# Reading a nanobody interface on a lipocalin-like domain, one variant at a time

The target is a lipocalin-like domain-containing protein from the bacterium Echinicola, and the sequence shown may be one domain of it. The binder is a nanobody, numbered here straight along its chain.

Target sequence: MKPLSYIYLLGIALVLFSSCSNGDEEPDAEIGGGGTLTLSGDEAHYTSGKLEVSETAYGRADLTGLEESLVAVSSGISIPKTAGEELVPEGSDLEQQFVVVASEMAISMSIFADGTKRDYVSDVSKAINVTIDQSSKEVTFNDAAVVNADNGSILTLNGTLVW

Starting nanobody: QVQLVESGGGLVQAGGSLRLSCAASGFTISLYINAWYRQAPGKEREWVAAIAPLIGITRYADSVKGRFTISRDNAKNTVYLQMNSLKPEDTAVYYCNVREPKAKGKGDDYWGQGTQVTVSA

Predicted starting complex, target first:
Amino acid sequence: MKPLSYIYLLGIALVLFSSCSNGDEEPDAEIGGGGTLTLSGDEAHYTSGKLEVSETAYGRADLTGLEESLVAVSSGISIPKTAGEELVPEGSDLEQQFVVVASEMAISMSIFADGTKRDYVSDVSKAINVTIDQSSKEVTFNDAAVVNADNGSILTLNGTLVW
Amino acid sequence: QVQLVESGGGLVQAGGSLRLSCAASGFTISLYINAWYRQAPGKEREWVAAIAPLIGITRYADSVKGRFTISRDNAKNTVYLQMNSLKPEDTAVYYCNVREPKAKGKGDDYWGQGTQVTVSA
Repeated sequence: MKPLSYIYLLGIALVLFSSCSNGDEEPDAEIGGGGTLTLSGDEAHYTSGKLEVSETAYGRADLTGLEESLVAVSSGISIPKTAGEELVPEGSDLEQQFVVVASEMAISMSIFADGTKRDYVSDVSKAINVTIDQSSKEVTFNDAAVVNADNGSILTLNGTLVW
Repeated sequence: QVQLVESGGGLVQAGGSLRLSCAASGFTISLYINAWYRQAPGKEREWVAAIAPLIGITRYADSVKGRFTISRDNAKNTVYLQMNSLKPEDTAVYYCNVREPKAKGKGDDYWGQGTQVTVSA
């Protein structure tokens, strides 16, 4: 049923002009970015209807299981740079924070508010409504729906995140 | 076609450990809610642990917190349940579950055939 095979390409075109500078280099290119998503639905009040993203990372299959996926977090959460580290370690004491992971095949979101973690997931049997544009480095949510895993409440995400 | 195959059950003495595996085929396991349930003889099936799609955030039933750990190996398309400090009351058939969430009611569930765990005093 999945529409297309996963296609991951590393078409690297600019190699020559990077005089390796000064030691540390690796990549702000995969961590950084941001944007704001509008969140609507009965449970949107837990974030005041908005997700203000402080950091994103694209291409972290070690965290998400998919190369073509974006991790986006609120302030107060750091996306691990090292493989093997967890995105939200067990026992973390988070409040008024969120994590979103999105691909064209699924969305997963957790909201930490009011002393409770609420988990939301997309229905993968339906259109996900996420578009990834690798040339502009944008992920666009166009009425992208997620469902509270515990009670079935629906949230809808709109907006564009960059990485 | 979705298939889930559990393995790793067996007989163990109280205080021991077992690691259960649930190998999935026919789909990408990280796109769904993955969970373990168990059913003791004469009792209803009860939820034990779950791991969220993509994000990998875990949740546990109170009776197993601190003793059991659910994890997922995306490269092997496999979910694990590490069970430590086992007690006789952990004796049950353990089932791997994959669920698609739905806005109303439960989404579609897929179940493995189960693996027996027996903890002797």

The structures here are predicted, not solved, and each verdict on binding is a calculation based on how a structure prediction model scored the interface. Whether any of these designs really binds is unknown.

The site lies mostly on the target's strands, with some loop and helix residues. It mixes greasy residues, such as V101, A106, I107 and V121, with acidic ones, such as E90, D119, D123 and D150. In the starting model, the binder's L54, in CDR2, packed against T64, L66, V101, A106, I107 and S108. Nearby, the binder's R59 formed salt bridges with D119 and D150. In CDR3, P101 packed on V121 and K102 hydrogen-bonded to S125.

Each variant below was compared with the reference, meaning the best design so far. The starting nanobody was the first reference.

## L to D at position 54, P to L at position 101

The variant with L to D at position 54 (CDR2) and P to L at position 101 (CDR3) ranked far worse than the reference. L54 had sat among greasy and small polar target residues, while P101 had packed on V121. With both mutations in place, the model could not settle on a believable placement. A likely reason is that aspartate put a negative charge where a greasy side chain had been, though the change at 101 may have contributed. The reference stayed as it was.

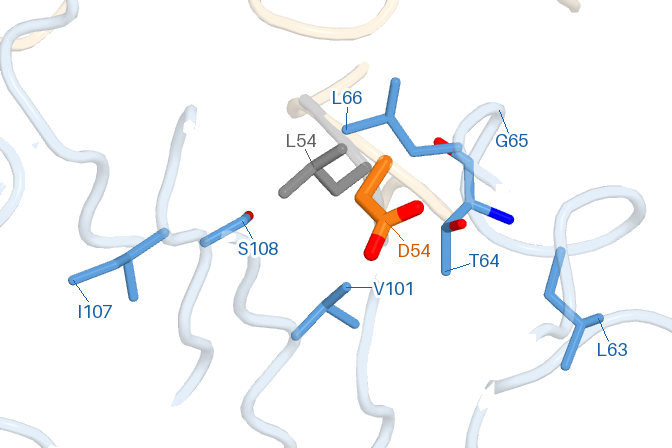
The L to D mutation at position 54, with the variant laid onto the earlier design's pose: old side chain gray, new one orange, and target residues including L66, V101 and I107 blue. Dashes in these pictures mark polar contacts in a single prediction; some don't hold up in repeat predictions, and the text doesn't count them.

## I to E at position 33, L to I at position 54, A to G at position 103

This variant combined I to E at position 33 (CDR1), L to I at position 54 and A to G at position 103 (CDR3). It was strongly disfavored by the calculation, and its pose could not be trusted. In the reference, I33 had no steady target contact and A103 only grazed V147 and G152, so L54 was the main contact at stake. Isoleucine is as greasy as leucine, so lost greasiness at 54 cannot be the explanation. The contacts do not show which mutation did the harm, and the reference was kept.

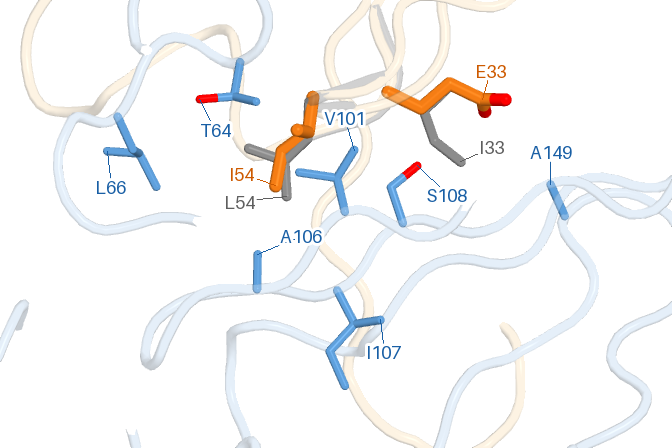
The L to I mutation at position 54 and I to E at position 33, with the variant laid onto the earlier design's pose, near target residues including L66, V101 and A106.

## L to Q at position 54, I to V at position 57, A to T at position 103

Here L to Q at position 54 and I to V at position 57, both in CDR2, came with A to T at position 103. The predicted effect was strongly negative. L54 had its broad packing to lose, and I57 had packed on the target's V88 and K117. No reliable placement emerged for the new side chains. Glutamine's polarity probably suited the greasy surroundings of position 54 poorly, but the three changes were not separated. The reference did not change.

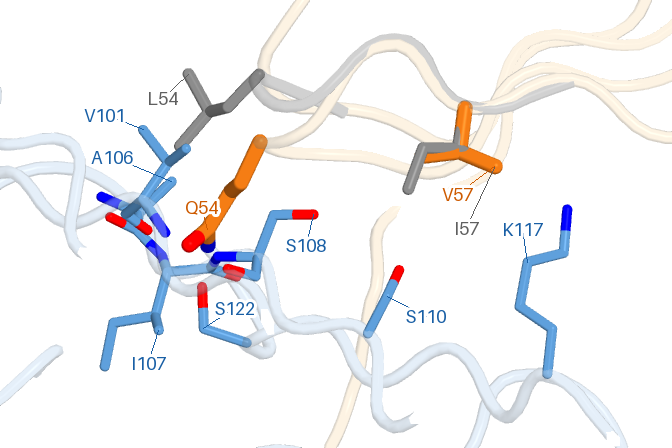
The L to Q mutation at position 54 and I to V at position 57, with the variant laid onto the earlier design's pose, near target residues including V101, A106 and K117.

## T to M at position 28, L to S at position 54

With T to M at position 28 (CDR1) and L to S at position 54, the variant ranked far below the reference. T28 had made no steady target contact, whereas L54 had packed on six target residues. The model again offered no dependable pose. Serine is smaller and more polar than leucine, which may explain much of the drop, although methionine at 28 was not tested alone. The reference carried on unchanged.

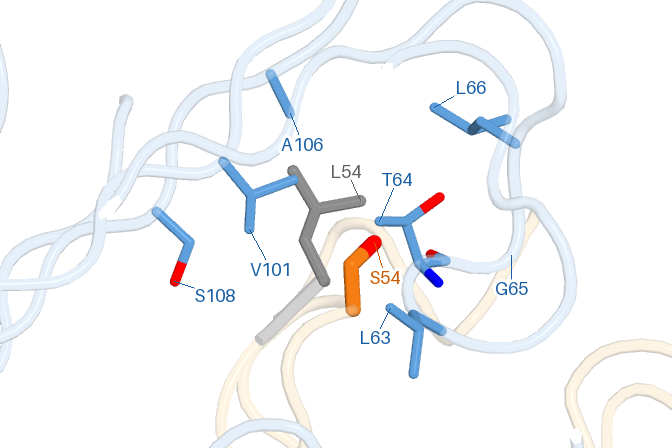
The L to S mutation at position 54, with the variant laid onto the earlier design's pose, near target residues including L66, V101 and A106.

## Y to L at position 32, I to T at position 33, A to I at position 103

This variant carried Y to L at position 32 and I to T at position 33, both in CDR1, along with A to I at position 103. It ranked worse, though the drop was smaller than for the variants above. In the reference, Y32 lightly touched V124, I33 had no lasting contact, and A103 brushed V147 and G152. The variant's own pose was too uncertain to read, so the contacts do not explain the result. None of the three mutations was kept.

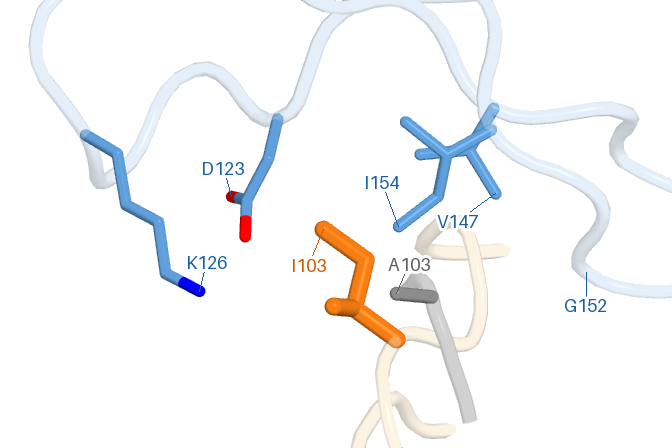
The A to I mutation at position 103, near target residues including D123, V147 and I154.

## L to F at position 31, A to G at position 52, I to F at position 57

The mutations here were L to F at position 31 (CDR1), with A to G at position 52 and I to F at position 57 (both CDR2). The predicted effect was strongly positive, and all three became part of the reference. F31 kept L31's packing on L66 and M105 and added A106. The residue at 57 moved from V88 and K117 to D119 and V121, while G52 made only slight contact with S108. The binder also shifted, and R59 now packed on D119 as well. The larger aromatic side chains may have covered the greasy surface better, but the three mutations cannot be credited separately.

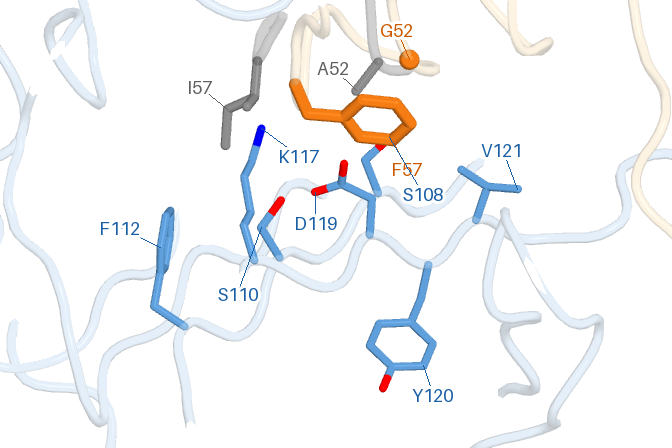
The I to F mutation at position 57 and A to G at position 52, near target residues including S108, K117, D119 and V121.

## I to F at position 55, F to P at position 57

Next came I to F at position 55 and F to P at position 57, both in CDR2, and the calculation strongly disfavored the pair. F55 replaced I55's packing on T64 with packing on L87, V88 and V99, and its backbone hydrogen-bonded to K117. P57, however, only skimmed K117 and D119, where F57 had packed on D119 and V121. The pose shifted, and I33 lost its packing on V121. Losing the aromatic ring at 57 may have outweighed the gains at 55. The reference kept I55 and F57.

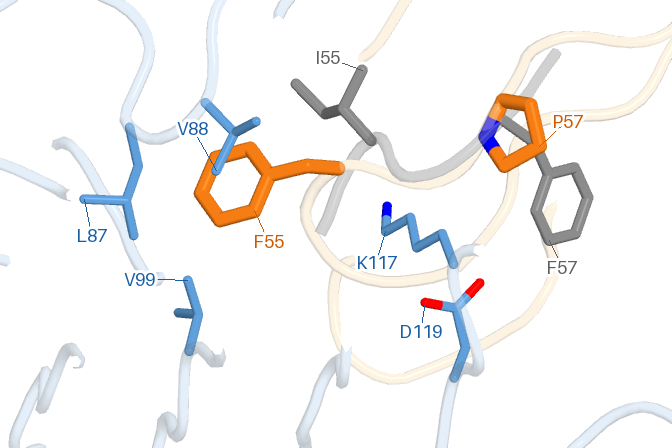
The I to F mutation at position 55 and F to P at position 57, with the old binder laid onto the new pose, near target residues including V88, V99 and K117.

## F to W at position 57, K to T at position 102

The variant with F to W at position 57 and K to T at position 102 (CDR3) ranked worse than the reference. W57 still packed on D119 and V121 and even added A149. T102 packed on D123, where K102 had made only light contact with D123, V147 and G152. The whole binding pose was different, and these local contacts do not account for the lower rank. Both mutations were dropped.

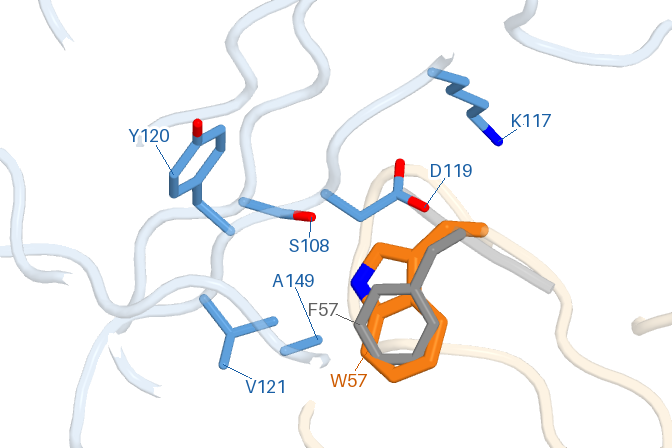
The F to W mutation at position 57, with the old binder laid onto the new pose, near target residues including D119, V121 and A149.

## Y to R at position 32, A to G at position 103

Together, Y to R at position 32 and A to G at position 103 ranked better, and both joined the reference. R32 kept the packing on V124 that Y32 had made. G103 gave up A103's packing on I154 for lighter contact with V147, G152 and I154. Elsewhere, K65 of the binder packed on E90, and the side chain of R99 hydrogen-bonded to the backbone of A149. P53 lost its backbone hydrogen bond to S108 but packed on that residue instead. The gain may come from these changes elsewhere, since neither mutated position gained a contact.

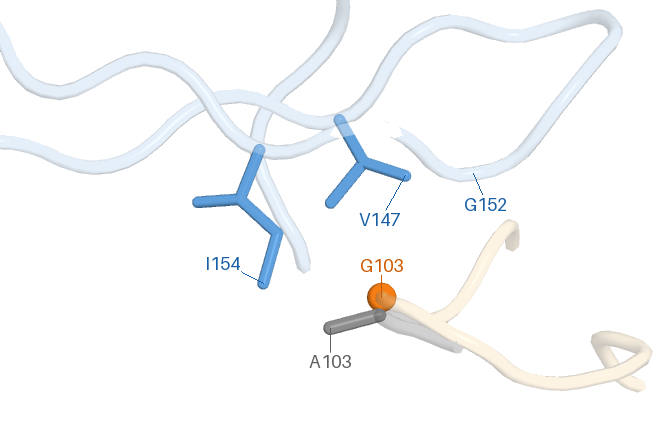
The A to G mutation at position 103, near target residues V147, G152 and I154.

## F to Y at position 57, K to G at position 102

F to Y at position 57 and K to G at position 102 had a strongly negative predicted effect. Y57 held on to D119 and V121 and added A149. At 102 the loss was plain: lysine's salt bridge with D123 and hydrogen bond to S125 gave way to a faint touch on D123. The pose also shifted, and R32 and I33 lost their packing on V124 and V121. Removing the positive charge beside D123 is a plausible cause, though tyrosine's share is unknown. The reference was retained.

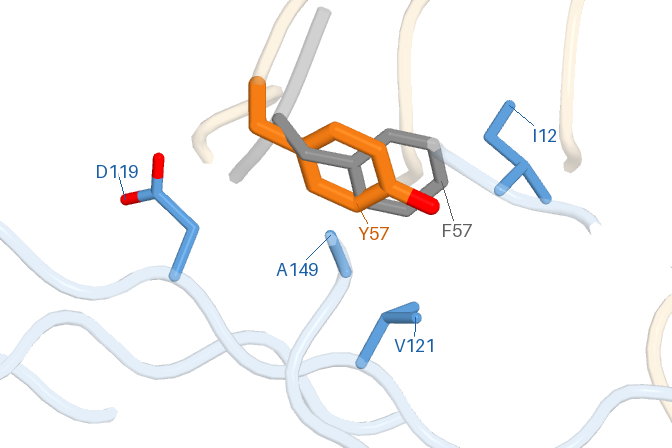
The F to Y mutation at position 57, with the old binder laid onto the new pose, near target residues including D119, V121 and A149.

## I to L at position 29, R to H at position 99

This variant paired I to L at position 29 (CDR1) with R to H at position 99 (CDR3). The calculation favored it, and both mutations were carried forward. Position 29 had no steady target contact before or after. H99 lost R99's hydrogen bond to the backbone of A149, while the P53 backbone regained its hydrogen bond to S108. The contacts explain little of this improvement.

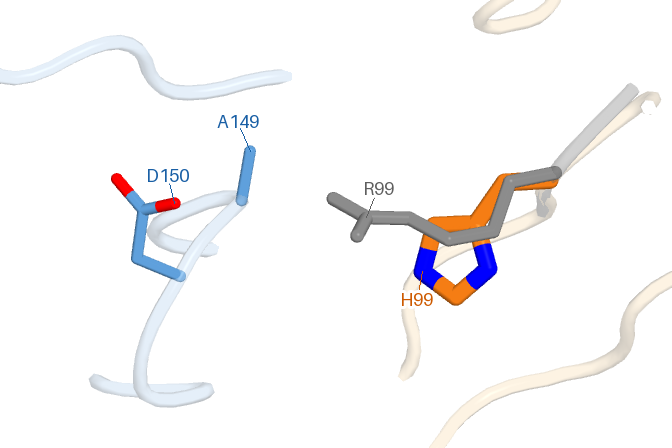
The R to H mutation at position 99, near target residues A149 and D150.

## P to F at position 53, L to W at position 54

P to F at position 53 and L to W at position 54, neighbors in CDR2, ranked far worse together. In the reference, P53 packed on V121 and its backbone hydrogen-bonded to S108, while L54 packed on L66, V101, A102 and A106. The variant gave no pose worth interpreting. Two much bulkier side chains may simply have been too large for this surface. The reference kept P53 and L54.

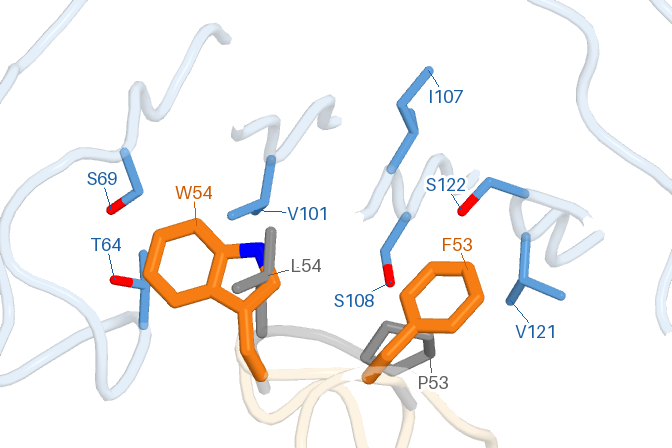
The L to W mutation at position 54 and P to F at position 53, with the variant laid onto the earlier design's pose, near target residues including V101, S108 and V121.

## I to V at position 33, P to F at position 53, R to V at position 59

With I to V at position 33, P to F at position 53 and R to V at position 59, the predicted effect was again strongly negative. I33 had packed on V121, P53 had contacted S108 and V121, and R59 had held salt bridges with D119 and D150. No confident arrangement replaced them. Valine cannot form R59's salt bridges, which probably hurt, but the other two changes blur the picture. The reference stood.

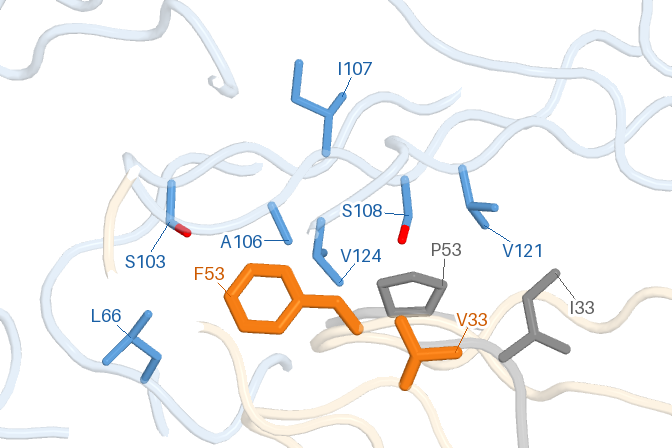
The P to F mutation at position 53 and I to V at position 33, near target residues including S108, V121 and V124.

## R to L at position 32, K to N at position 102

The variant with R to L at position 32 and K to N at position 102 was strongly disfavored. L32 barely reached V124, on which R32 had packed. N102 made only weak contact with D123, V147 and G152, losing lysine's salt bridge with D123 and hydrogen bond to S125. The pose shifted, and backbone hydrogen bonds from T58 to K117 and from K104 to G152 disappeared. Asparagine's lack of charge offers a likely partial explanation. Neither mutation was adopted.

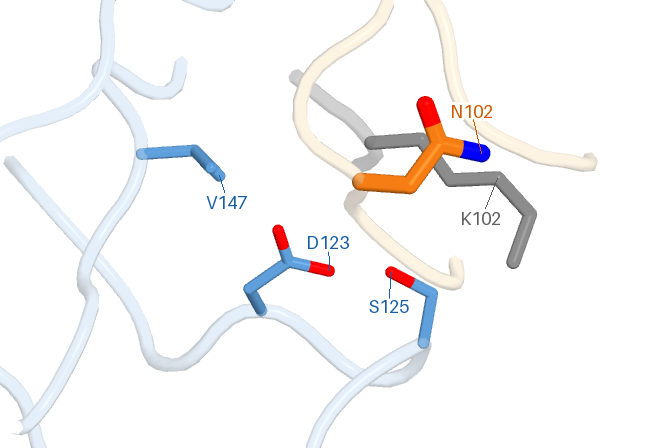
The K to N mutation at position 102, with the old binder laid onto the new pose, near target residues D123, S125 and V147.

## L to A at position 54, F to A at position 57

Changing L to A at position 54 and F to A at position 57 put the variant far below the reference. A54 lost L54's packing and kept only a backbone hydrogen bond to S108. A57 packed on K117 instead of D119 and V121, and the binder adopted a different pose. Two large greasy side chains had become small ones, so lost packing is a reasonable inference. The reference kept both original residues.

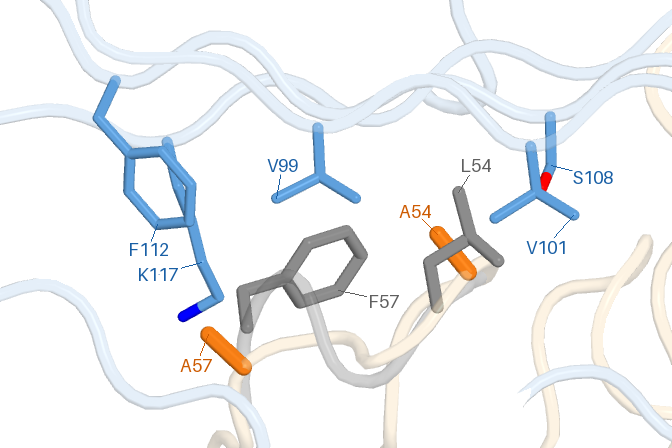
The L to A mutation at position 54 and F to A at position 57, with the old binder laid onto the new pose, near target residues including V101, S108 and K117.

## R to V at position 59, P to I at position 101

R to V at position 59 and P to I at position 101 together ranked far worse. I101 kept P101's packing on V121 and V147 and gained a backbone-to-backbone hydrogen bond with V124. V59 merely grazed K117, and the salt bridges with D119 and D150 were gone. Loss of the arginine's charge is the likelier problem, though the mutations were not tested apart. The reference was unchanged.

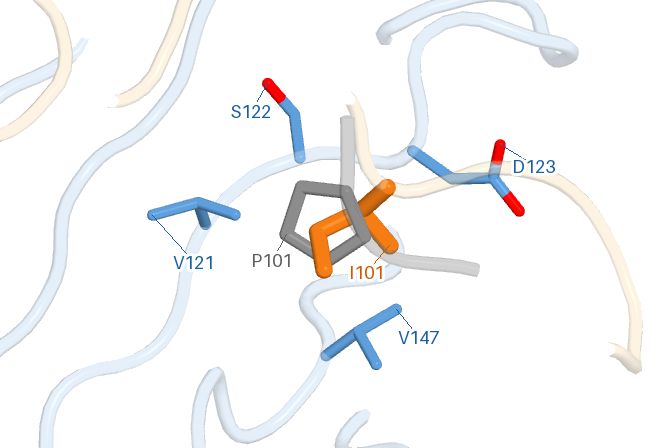
The P to I mutation at position 101, near target residues V121, S122, D123 and V147.

## The best design

The best design was the reference set by I to L at position 29 and R to H at position 99. It also carried F31, R32, G52, F57 and G103, and it ranked far better than the starting nanobody.

Best nanobody: QVQLVESGGGLVQAGGSLRLSCAASGFTLSFRINAWYRQAPGKEREWVAAIGPLIGFTRYADSVKGRFTISRDNAKNTVYLQMNSLKPEDTAVYYCNVHEPKGKGKGDDYWGQGTQVTVSA

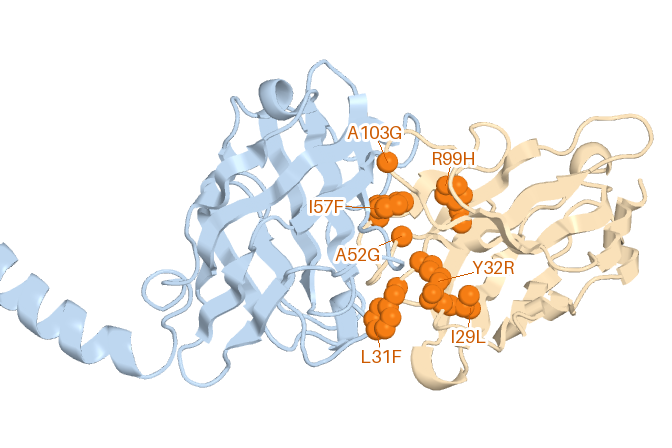
The whole final complex, with the target pale blue, the binder pale orange, and the side chains that differ from the start shown as orange spheres.

## What this target wants from a binder

The predictions favor a greasy CDR2 center flanked by positive charge. At position 54 they favor leucine: aspartate, isoleucine, glutamine, serine, tryptophan and alanine all appeared in variants that ranked far worse. Greasiness alone therefore may not be enough, and size and shape may matter too, although every one of those variants had other mutations. At 57, phenylalanine arrived in a much improved trio, while tryptophan, tyrosine, proline and alanine all appeared in losing pairs.

Charge seems to matter opposite the target's acidic residues. The predictions favor arginine at 59, facing D119 and D150, and lysine at 102, facing D123. Uncharged replacements at either position always came in lower-ranked variants, never tested alone.

Proline looks worth keeping at 53 and 101, near V121, as does isoleucine at 33. Arginine at 32 and glycine at 103 were favored together, but glycine at 103 had also appeared in an earlier losing variant, so its value may depend on its partners. Positions 29 and 99 made no steady target contact in the best design, and their benefit remains unexplained.

The main things to avoid, on these predictions, are polar, charged or shrunken side chains at 54, loss of the aromatic ring at 57, bulk at 53, and loss of positive charge at 59 or 102. Extra contacts are not a safe guide by themselves, since several variants gained some and still ranked worse.